Reading a small binder against a ChsH2 OB-fold protein

A leucine on one of the target's strands lies at the heart of this site, with a phenylalanine, a leucine and a glutamate from the starting binder gathered around it. The target is an actinomycete protein containing a ChsH2 C-terminal OB-fold domain, and the binder is an 80-residue miniprotein that meets it with two helices and nearby loops. Every structure and binding outcome here comes from prediction, and none from measurement.

Target sequence: MSEQKVSRLGPWVERPFPPLLPEIVPFWEGLRRHEFRLVKCRRCGACYYPYTVCVRHADIPDFDEMEWAPTSGRGTVFAHLTVHKVVDPAFQPDLPYVLALIELDEGPLFATRIVDCDPQDVRIGRRAAVKYHDVPGQDRTLPFFVLQD

Starting binder: SRRERLRSIVRRAFEALEESGGELDGDIAAFLADLMRAANSDDESVDPEYVLEVLERILKQNPAIDGFPELEEEFKEIFS

Predicted complex (target, then binder):
């Protein structure tokens, strides 16, 4: 393949994985099954990320009213920046990469990387969808996003 | 609304970081994460004094990030 400027995952370098907080384990279990889960209020359907009670019913907080539900994994680029410099050496092989906020169709902002594109093609308002990256040799899946037409 | 104002601050923070050369360190990442958490749910679990402490540290270490002093003032107004 001819050389092109692309936002892509570089050679995998071992890096810290965030602690697996019990309340977000179902999100990560979903990713391993290639399912994009959000916390959804059973009463009104509002979706949240990462985990909370429904703010529309906060006067009586009840975590039993919340459930992890599969969702679209699609959204619109709300904000982006091309990262050219990082302090942590584990991420230096990935440079330059696009860090973006995706406004998910279900409402929450979701921070991720946009991959498999020229960073110059990332613009506010572009459609994007989750791409599940199964980390080779590990039981981990990362939720990157790709631009959609 | 408070949510819309926080989302605007987050977007403008991203723009300012890109215009300053796209450097990401732990303090900047923490600041963005806390802003996003606040913007997602109007959530009062965010400690505004901690967020401001981190932002002040960013401003001292990265005086070339144009626009961040304005973001600090707007953040203070939201939580005043």
């Amino acid at each position: 393949m001819s050389e092109q400027k692309v936002s892509r995952l570089g050679p995998w370098v071992e890096r810290p994985f965030p602690p697996l907080l019990p309340e977000i384990v179902p999100f990560w279990e979903g990713l391993r099954r290639h399912e994009f889960r959000l916390v959804k209020c059973r009463r009104c359907g509002a979706c949240y990320y990462p985990y909370t009670v429904c703010v529309r019913h906060a006067d009586i907080p009840d975590f039993d009213e919340m459930e992890w539900a599969p969702t679209s994994g699609r959204g619109t680029v709300f904000a982006h920046l091309t990262v050219h410099k990082v302090v942590d050496p584990a991420f230096q092989p990935d440079l330059p990469y696009v860090l973006a906020l995706i406004e998910l169709d279900e409402g929450p902002l979701f921070a991720t990387r946009i991959v498999d594109c020229d960073p110059q093609d990332v613009r506010i308002g572009r459609r994007a969808a989750v791409k599940y990256h199964d980390v080779p040799g590990q039981d981990r899946t990362l939720p990157f996003f790709v631009l959609q037409d | 609304s408070r949510r819309e104002r926080l989302r605007s601050i987050v977007r403008r923070a991203f723009e300012a970081l890109e215009e300053s050369g796209g450097e990401l360190d732990g303090d900047i990442a923490a600041f963005l994460a806390d802003l996003m958490r606040a913007a997602n749910s109007d959530d009062e679990s965010v400690d505004p004094e901690y967020v401001l402490e981190v932002l002040e540290r960013i401003l001292k270490q990265n005086p070339a990030i144009d626009g961040f002093p304005e973001l600090e003032e707007e953040f203070k107004e939201i939580f005043s």

Each design edits the best design so far, initially the starting binder, and is compared with it.

Q: The binder's Phe14, on the first helix, lies against the target's Ala79, His80, Leu81, Leu99, Ala100 and Leu101. What does F14A do to the interaction?

A: It is predicted to loosen it greatly. Ala14 only grazes His80 and Leu81, and the binder shifts. A methyl group probably leaves bare much of the greasy surface that the ring covered.

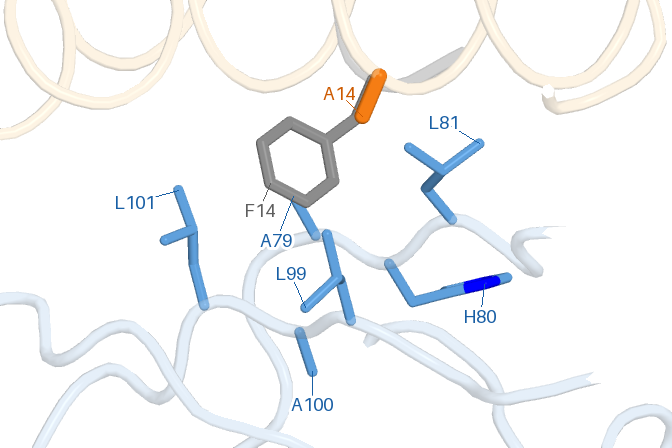
F14A beside Ala79, His80, Leu81 and Leu99 to Leu101, with the old side chain gray, the new one orange and the target's residues blue. Here and below, any dashes link polar atoms that lie close in one sampled model; only those that persist from model to model count as bonds in the text.

Q: In the first helix, Val10 meets the target's Leu101 and Glu18 its Leu81. In the loops, Gly21 brushes the target's His84 and Ser41 its Tyr48 and Val55. Would V10M/E18F/G21A/S41V leave binding unaffected?

A: No, predicted binding drops sharply, and the binder has no reliable placement. Every new side chain is larger, so crowding is possible, but no single edit can be blamed.

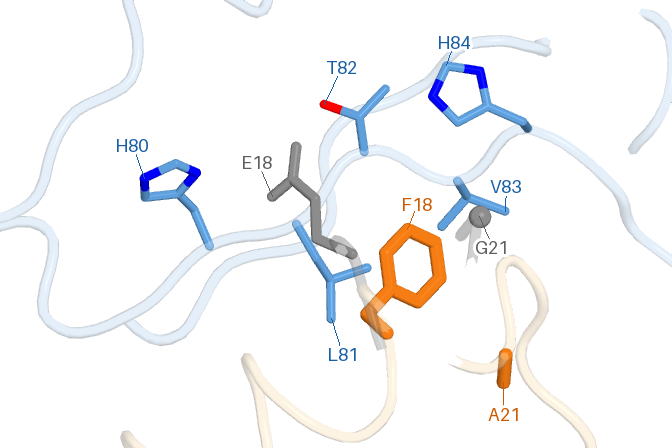
E18F and G21A near the target's His80 to His84.

Q: The first helix's Arg11 hydrogen-bonds to the backbone of the target's Phe78 and rests against Phe78, Ala79 and Ile124. Would you keep R11L or drop it?

A: Drop it; predicted binding suffers badly, leaving no trustworthy arrangement. Leucine suits greasy neighbors, but its side chain cannot donate a hydrogen bond, and arginine's reach and polar tip likely both matter.

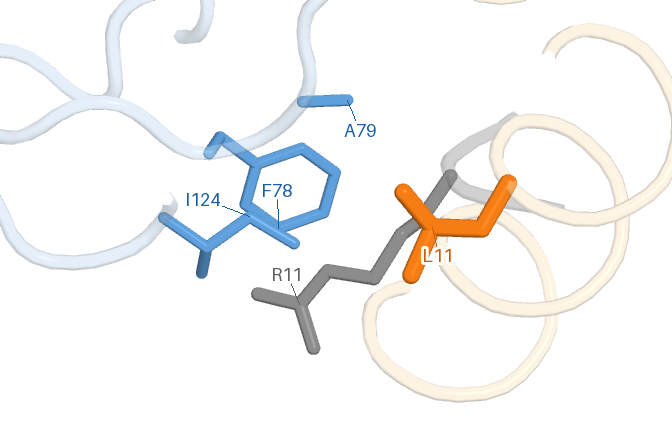
R11L beside the target's Phe78, Ala79 and Ile124.

Q: The binder's loop residue Gly22 makes backbone hydrogen bonds with the target's His84 and Lys85, and Glu23 leans on that lysine. Which way does affinity move with R11L/E18K/G22Y/E23Y, which also alters the Phe78 and Leu81 contacts?

A: Steeply downward in the prediction, with no dependable docking. R11L does this alone, so we learn little about the lysine or the tyrosines.

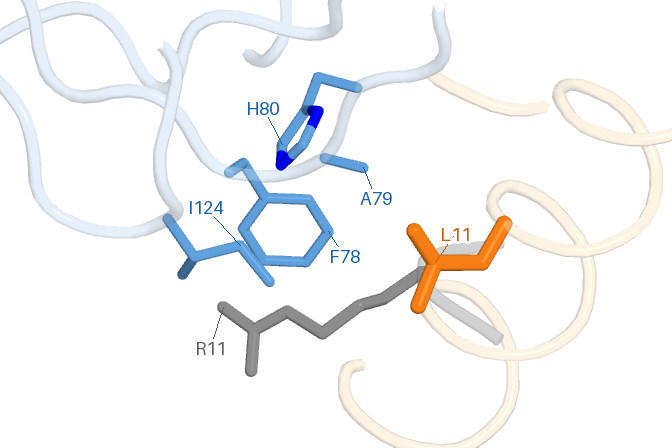
R11L with the target's Phe78, Ala79, His80 and Ile124.

Q: Leu17, on the first helix, sits against the target's Leu81. What does L17D do to the interaction?

A: The modelled interaction loosens drastically, and the binder finds no convincing position. Pressing a carboxylate against leucine would strip away its water without supplying a polar partner, a likely cause.

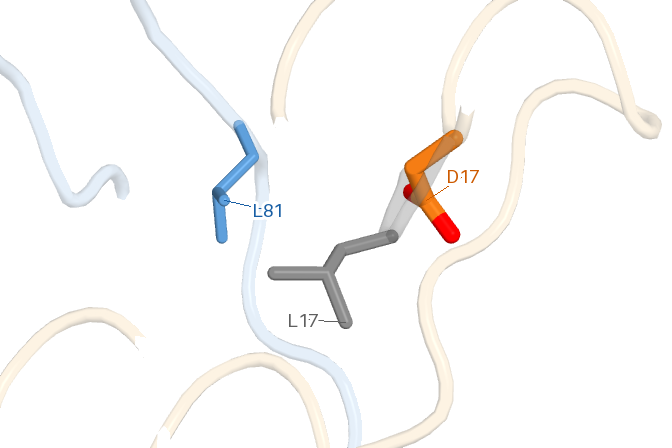
L17D next to the target's Leu81.

Q: The binder's loop residue Leu24 contacts the target's Val83 and bonds backbone to backbone with Lys85. Would binding be unaffected by V10L/R11L/E18A/L24V, which also changes the residues facing Leu101, Phe78 and Leu81?

A: No, computed binding falls a long way, and the placement is uncertain. Losing Arg11 could explain it all, and the other edits provide no rescue.

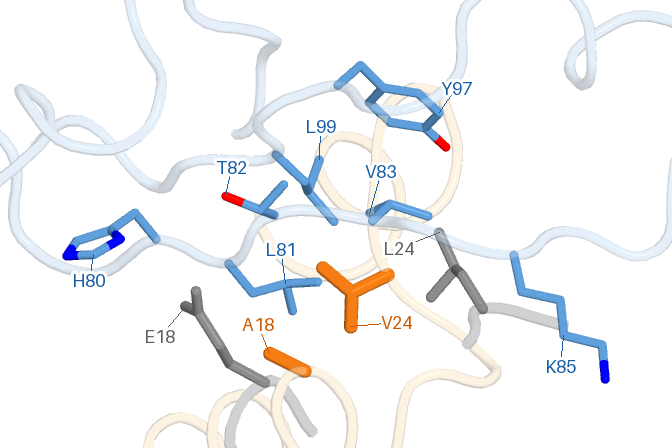
L24V and E18A laid onto the earlier design's pose, near the target's Leu81, Val83, Lys85 and Leu99.

Q: Asn40, on the second helix, touches the target's Pro108 and Leu109 and hydrogen-bonds to the Leu109 backbone. Arg3, on the first, skims the target's Gly107, while Glu18 and Gly21 face its Leu81 and His84. Keep or drop R3Q/E18K/G21L/N40D?

A: Drop it; predicted binding suffers. The binder docks differently, with Leu21 grazing the target's Tyr51 and the other edited residues making no lasting contact. Aspartate lacks asparagine's side-chain hydrogen-bond donor, which may contribute.

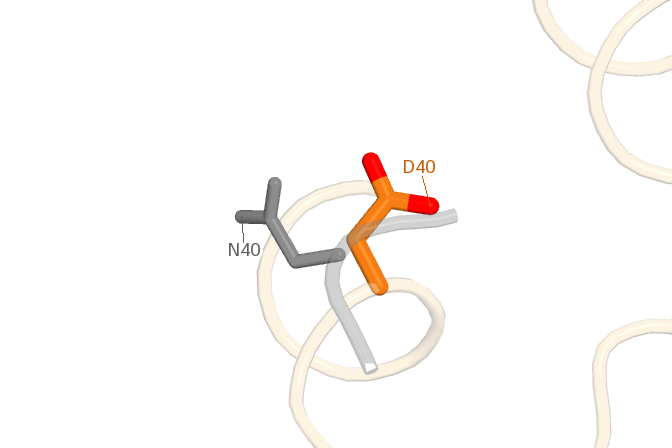
N40D with the old binder laid onto the new pose, and no target residue near enough to draw.

Q: The first helix's Arg7 lies along the target's Phe78 and Leu109, forms a salt bridge with Glu103 and hydrogen-bonds to the Gly107 backbone. Leu24 sits by the target's Val83 and Lys85. Where does affinity go with R7I/L24M?

A: Downward, as predicted. Ile7 keeps the greasy contacts but neither polar link. Met24 retains the leucine's contacts and adds a backbone bond to the target's Val87. Elsewhere, Arg11, Met36 and Asn40 lose touch with the target's Ala79, Ala111 and Pro108, respectively. The missing salt bridge is a plausible cause, though the edits are not separated.

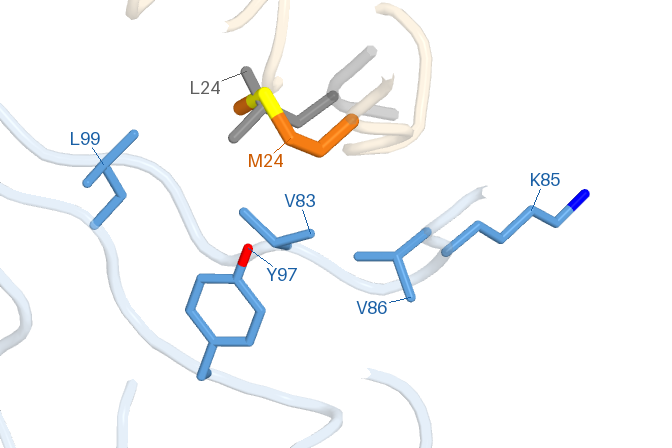
L24M among the target's Val83, Lys85, Val86, Tyr97 and Leu99.

Q: The binder's Arg3, Arg11, Glu18 and Leu24 lie by the target's Gly107, Phe78, Leu81 and Val83, respectively. What does R3P/R11L/E18Q/L24Q do to the interaction?

A: It is expected to loosen it severely, and no credible complex emerges. Proline can disturb a helix and glutamine is polar for a spot beside valine, but R11L already suffices as an explanation.

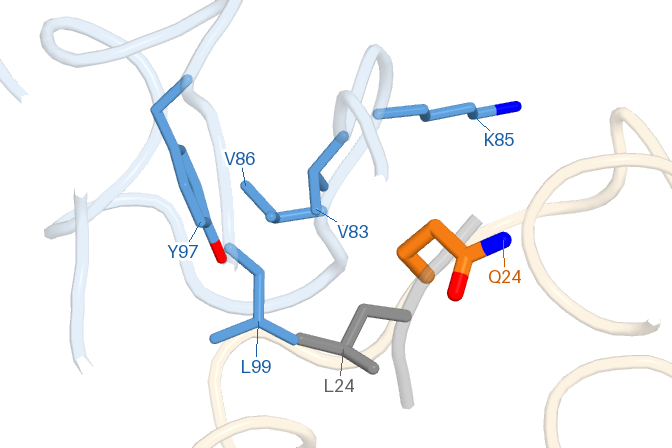
L24Q near the target's Val83, Lys85, Val86, Tyr97 and Leu99.

Q: Take the binder's Arg3, just reaching the target's Gly107, and Glu18, against its Leu81. Would R3I/E18D leave binding unaffected?

A: No, predicted binding rises, making this the best design so far, and both edits carry forward. Ile3 has no persistent target contact. Asp18 stays against Leu81 and gains a hydrogen bond to the target's Thr82 backbone. The shorter side chain may position its carboxylate better, although Ile3 could share the credit.

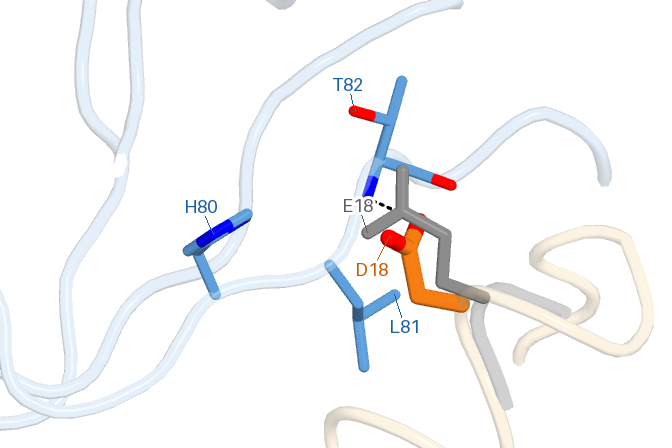
E18D beside the target's His80, Leu81 and Thr82.

Q: Arg7 ties the binder to the target's Phe78, Leu109, Glu103 and Gly107, while the loop residue Asp25 lightly touches its Val87. Would you keep R7A/D25L?

A: Drop it; modelled binding suffers greatly. The binder shifts, and neither new residue holds on to the target. Alanine offers neither arginine's charge nor its long flank, a likelier cause than losing Asp25's faint contact.

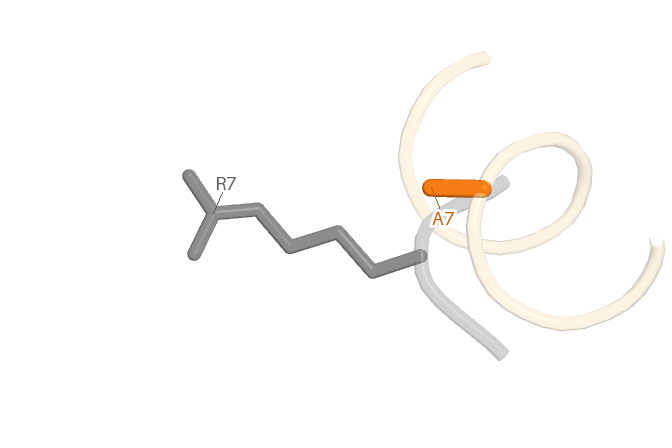
R7A with the old binder laid onto the new pose, and no target residue within drawing distance.

Q: Phe14 covers the target's patch around Leu81 and Leu101, and its helix neighbor Glu15 grazes Ile124. The binder's Leu24 and Asp25 face the target's Val83 and Val87. Which way does affinity move with F14E/E15I/L24Y/D25E?

A: Far downward, by prediction, and the binder sits differently. Glu14 and Ile15 make no stable contact. Tyr24 meets the target's Leu21, while Glu25 touches its Trp28 and forms a backbone hydrogen bond with Tyr49. A charge replacing the ring probably helps dislodge the binder; new contacts need not mean progress.

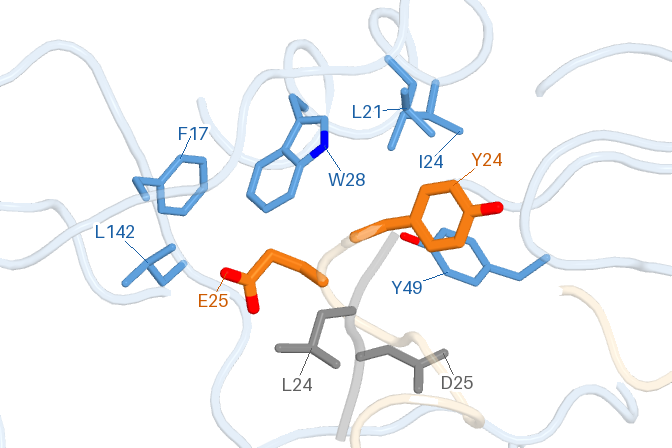
L24Y and D25E with the old binder laid onto the new pose, near the target's Leu21, Trp28 and Tyr49.

Q: Asp42, in the loop after the second helix, brushes the target's Val55. What does D42I do to the interaction?

A: It loosens the predicted interaction. Ile42 finds no regular partner, and the binder's Val10 loses the target's Leu101. The contacts do not explain that distant effect.

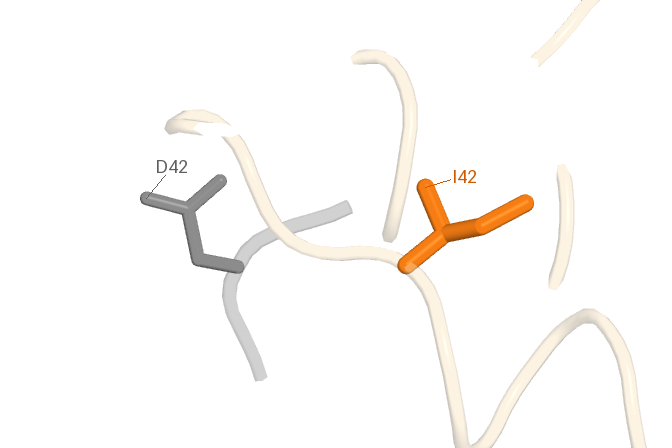
D42I with the old binder laid onto the new pose, and no target residue close enough to show.

Q: The binder's Gly22 bonds to the backbone of the target's His84 and Lys85. Ser41 skims the target's Tyr48 and Val55, Asp42 skims Val55, and Ser45 has no consistent contact. Would the loop edits G22A/S41G/D42I/S45E leave binding unaffected?

A: No, computed binding rises, and all four edits join the best design so far. Ile42 now rests on the target's Pro50 and Thr52, while Ala22, Gly41 and Glu45 graze its Lys85, Val55 and Tyr51, respectively. Position 22 loses its backbone bonds, and Arg7 its bond to Gly107, but Glu23 gains the target's Val86 and Val87, and Leu24 gains Val86. Since D42I alone is unfavorable, context matters: perhaps the flexible Gly41 lets isoleucine reach the surface.

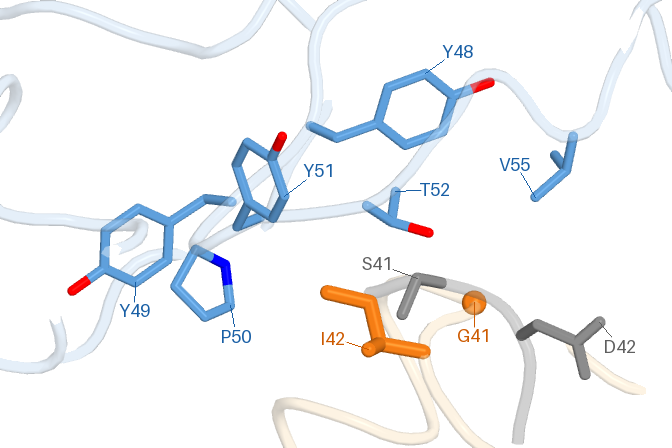
D42I and S41G alongside the target's Tyr48 to Thr52 and Val55.

Q: The binder's Asn40 now hydrogen-bonds to the backbones of the target's Tyr49 and Leu109, and touches Pro108 and Leu109. Keep or drop N40M?

A: Drop it; predicted binding suffers heavily. Met40 still touches Pro108 and Leu109, but the hydrogen bonds vanish. Arg7, Val10 and Arg11 also lose the target's Leu109, Leu101 and Ala79, respectively. The amide apparently helps seat the whole binder.

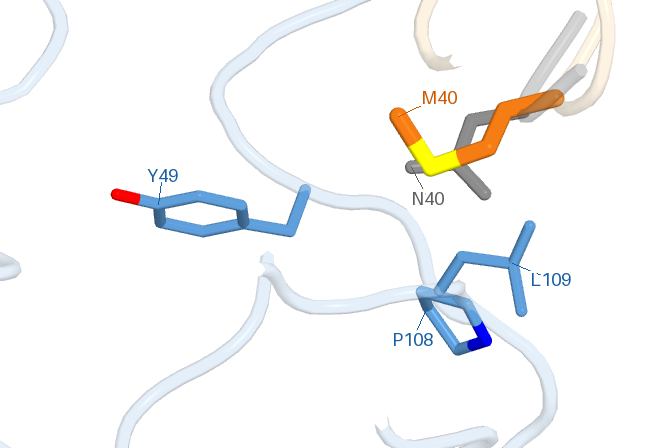
N40M by the target's Tyr49, Pro108 and Leu109.

Q: Phe14 spans the target's Ala79 to Leu81 and Leu99 to Leu101, and the second helix's Leu32 just reaches Leu81 and Leu99. Where does affinity go with F14L/L32D?

A: Sharply downward in the model, with the binder displaced. Leu14 retains only Ala79, Leu81 and Leu101, and Asp32 keeps no contact. Arg7 regains the target's Gly107 and Arg37 meets its Pro50, but Val10 loses Leu101 and Leu24 loses Val86. The smaller side chain, the charge near leucines, or both could be responsible.

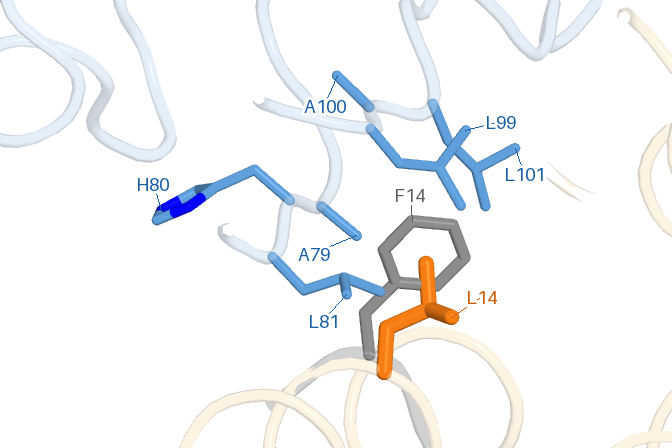
F14L against the target's Ala79 to Leu81 and Leu99 to Leu101.

Q: With the binder's Phe14 on that same patch, what does F14Y do to the interaction?

A: It is predicted to tighten it, and the edit enters the best design so far. Tyr14 keeps all the phenylalanine's partners, and Leu24 now reaches the target's Leu99. The ring presumably preserves the fit that alanine cannot supply. No hydrogen bond from the hydroxyl to the target appears, so the gain may reflect subtly better packing.

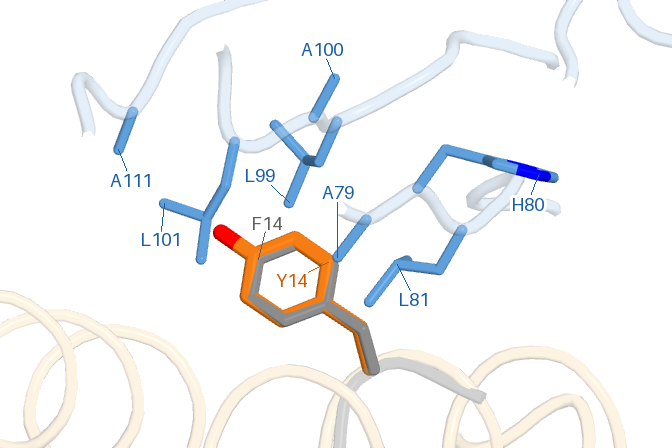
F14Y among the target's Ala79 to Leu81, Leu99 to Leu101 and Ala111.

Q: The binder's Arg7 pairs with the target's Glu103, Leu32 grazes its Leu81, Asn40 bonds to its Tyr49 and Leu109, and Ile42 rests on its Thr52. Would R7K/L32Y/N40F/I42Y leave binding unaffected?

A: No, expected binding plunges, and the binder cannot be placed with confidence. Lysine keeps the charge, but phenylalanine cannot make Asn40's hydrogen bonds, and the added rings may crowd the interface. Their separate effects are unknown.

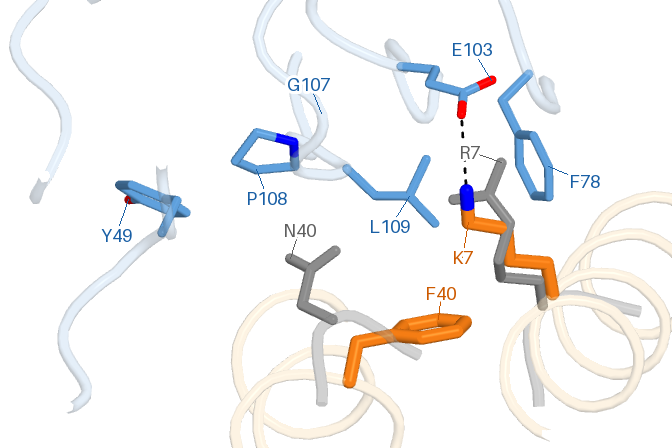
N40F and R7K near the target's Tyr49, Phe78, Glu103 and Gly107 to Leu109.

The best design overall carries R3I/F14Y/E18D/G22A/S41G/D42I/S45E. It is predicted to bind far better than the start, through a confidently modelled interface.

Final binder: SRIERLRSIVRRAYEALDESGAELDGDIAAFLADLMRAANGIDEEVDPEYVLEVLERILKQNPAIDGFPELEEEFKEIFS

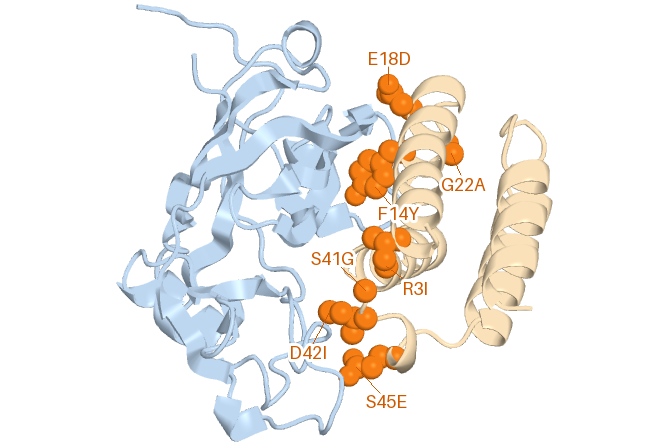
The final complex, with the target pale blue, the binder pale orange and side chains that differ from the start as orange spheres.

What does this target want? The predictions favor a greasy center: an aromatic ring at binder position 14, tyrosine over phenylalanine, covering the target's strands around Leu81 and Leu101. Around it, the binder's Val10 meets Leu101, Leu17 meets Leu81, Leu24 meets Val83, Val86 and Leu99, and Met36 meets Tyr49, Leu101 and Leu109 to Ala111.

They also favor polar anchors, with Arg11 bonding to the target's Phe78 backbone and Asn40 to its Tyr49 and Leu109 backbones. Arg7, paired with the target's Glu103, and Asp18, bonded to its Thr82, have support only from combined edits. At the edges, binder residues 23 to 25 follow the target's Lys85 to Val87, and Ile42 at Thr52 is favored only alongside the other loop edits. The predictions argue against shrinking the central ring, putting a negative charge in the greasy center, or trading the anchors for hydrophobic side chains, even where their neighbors look greasy.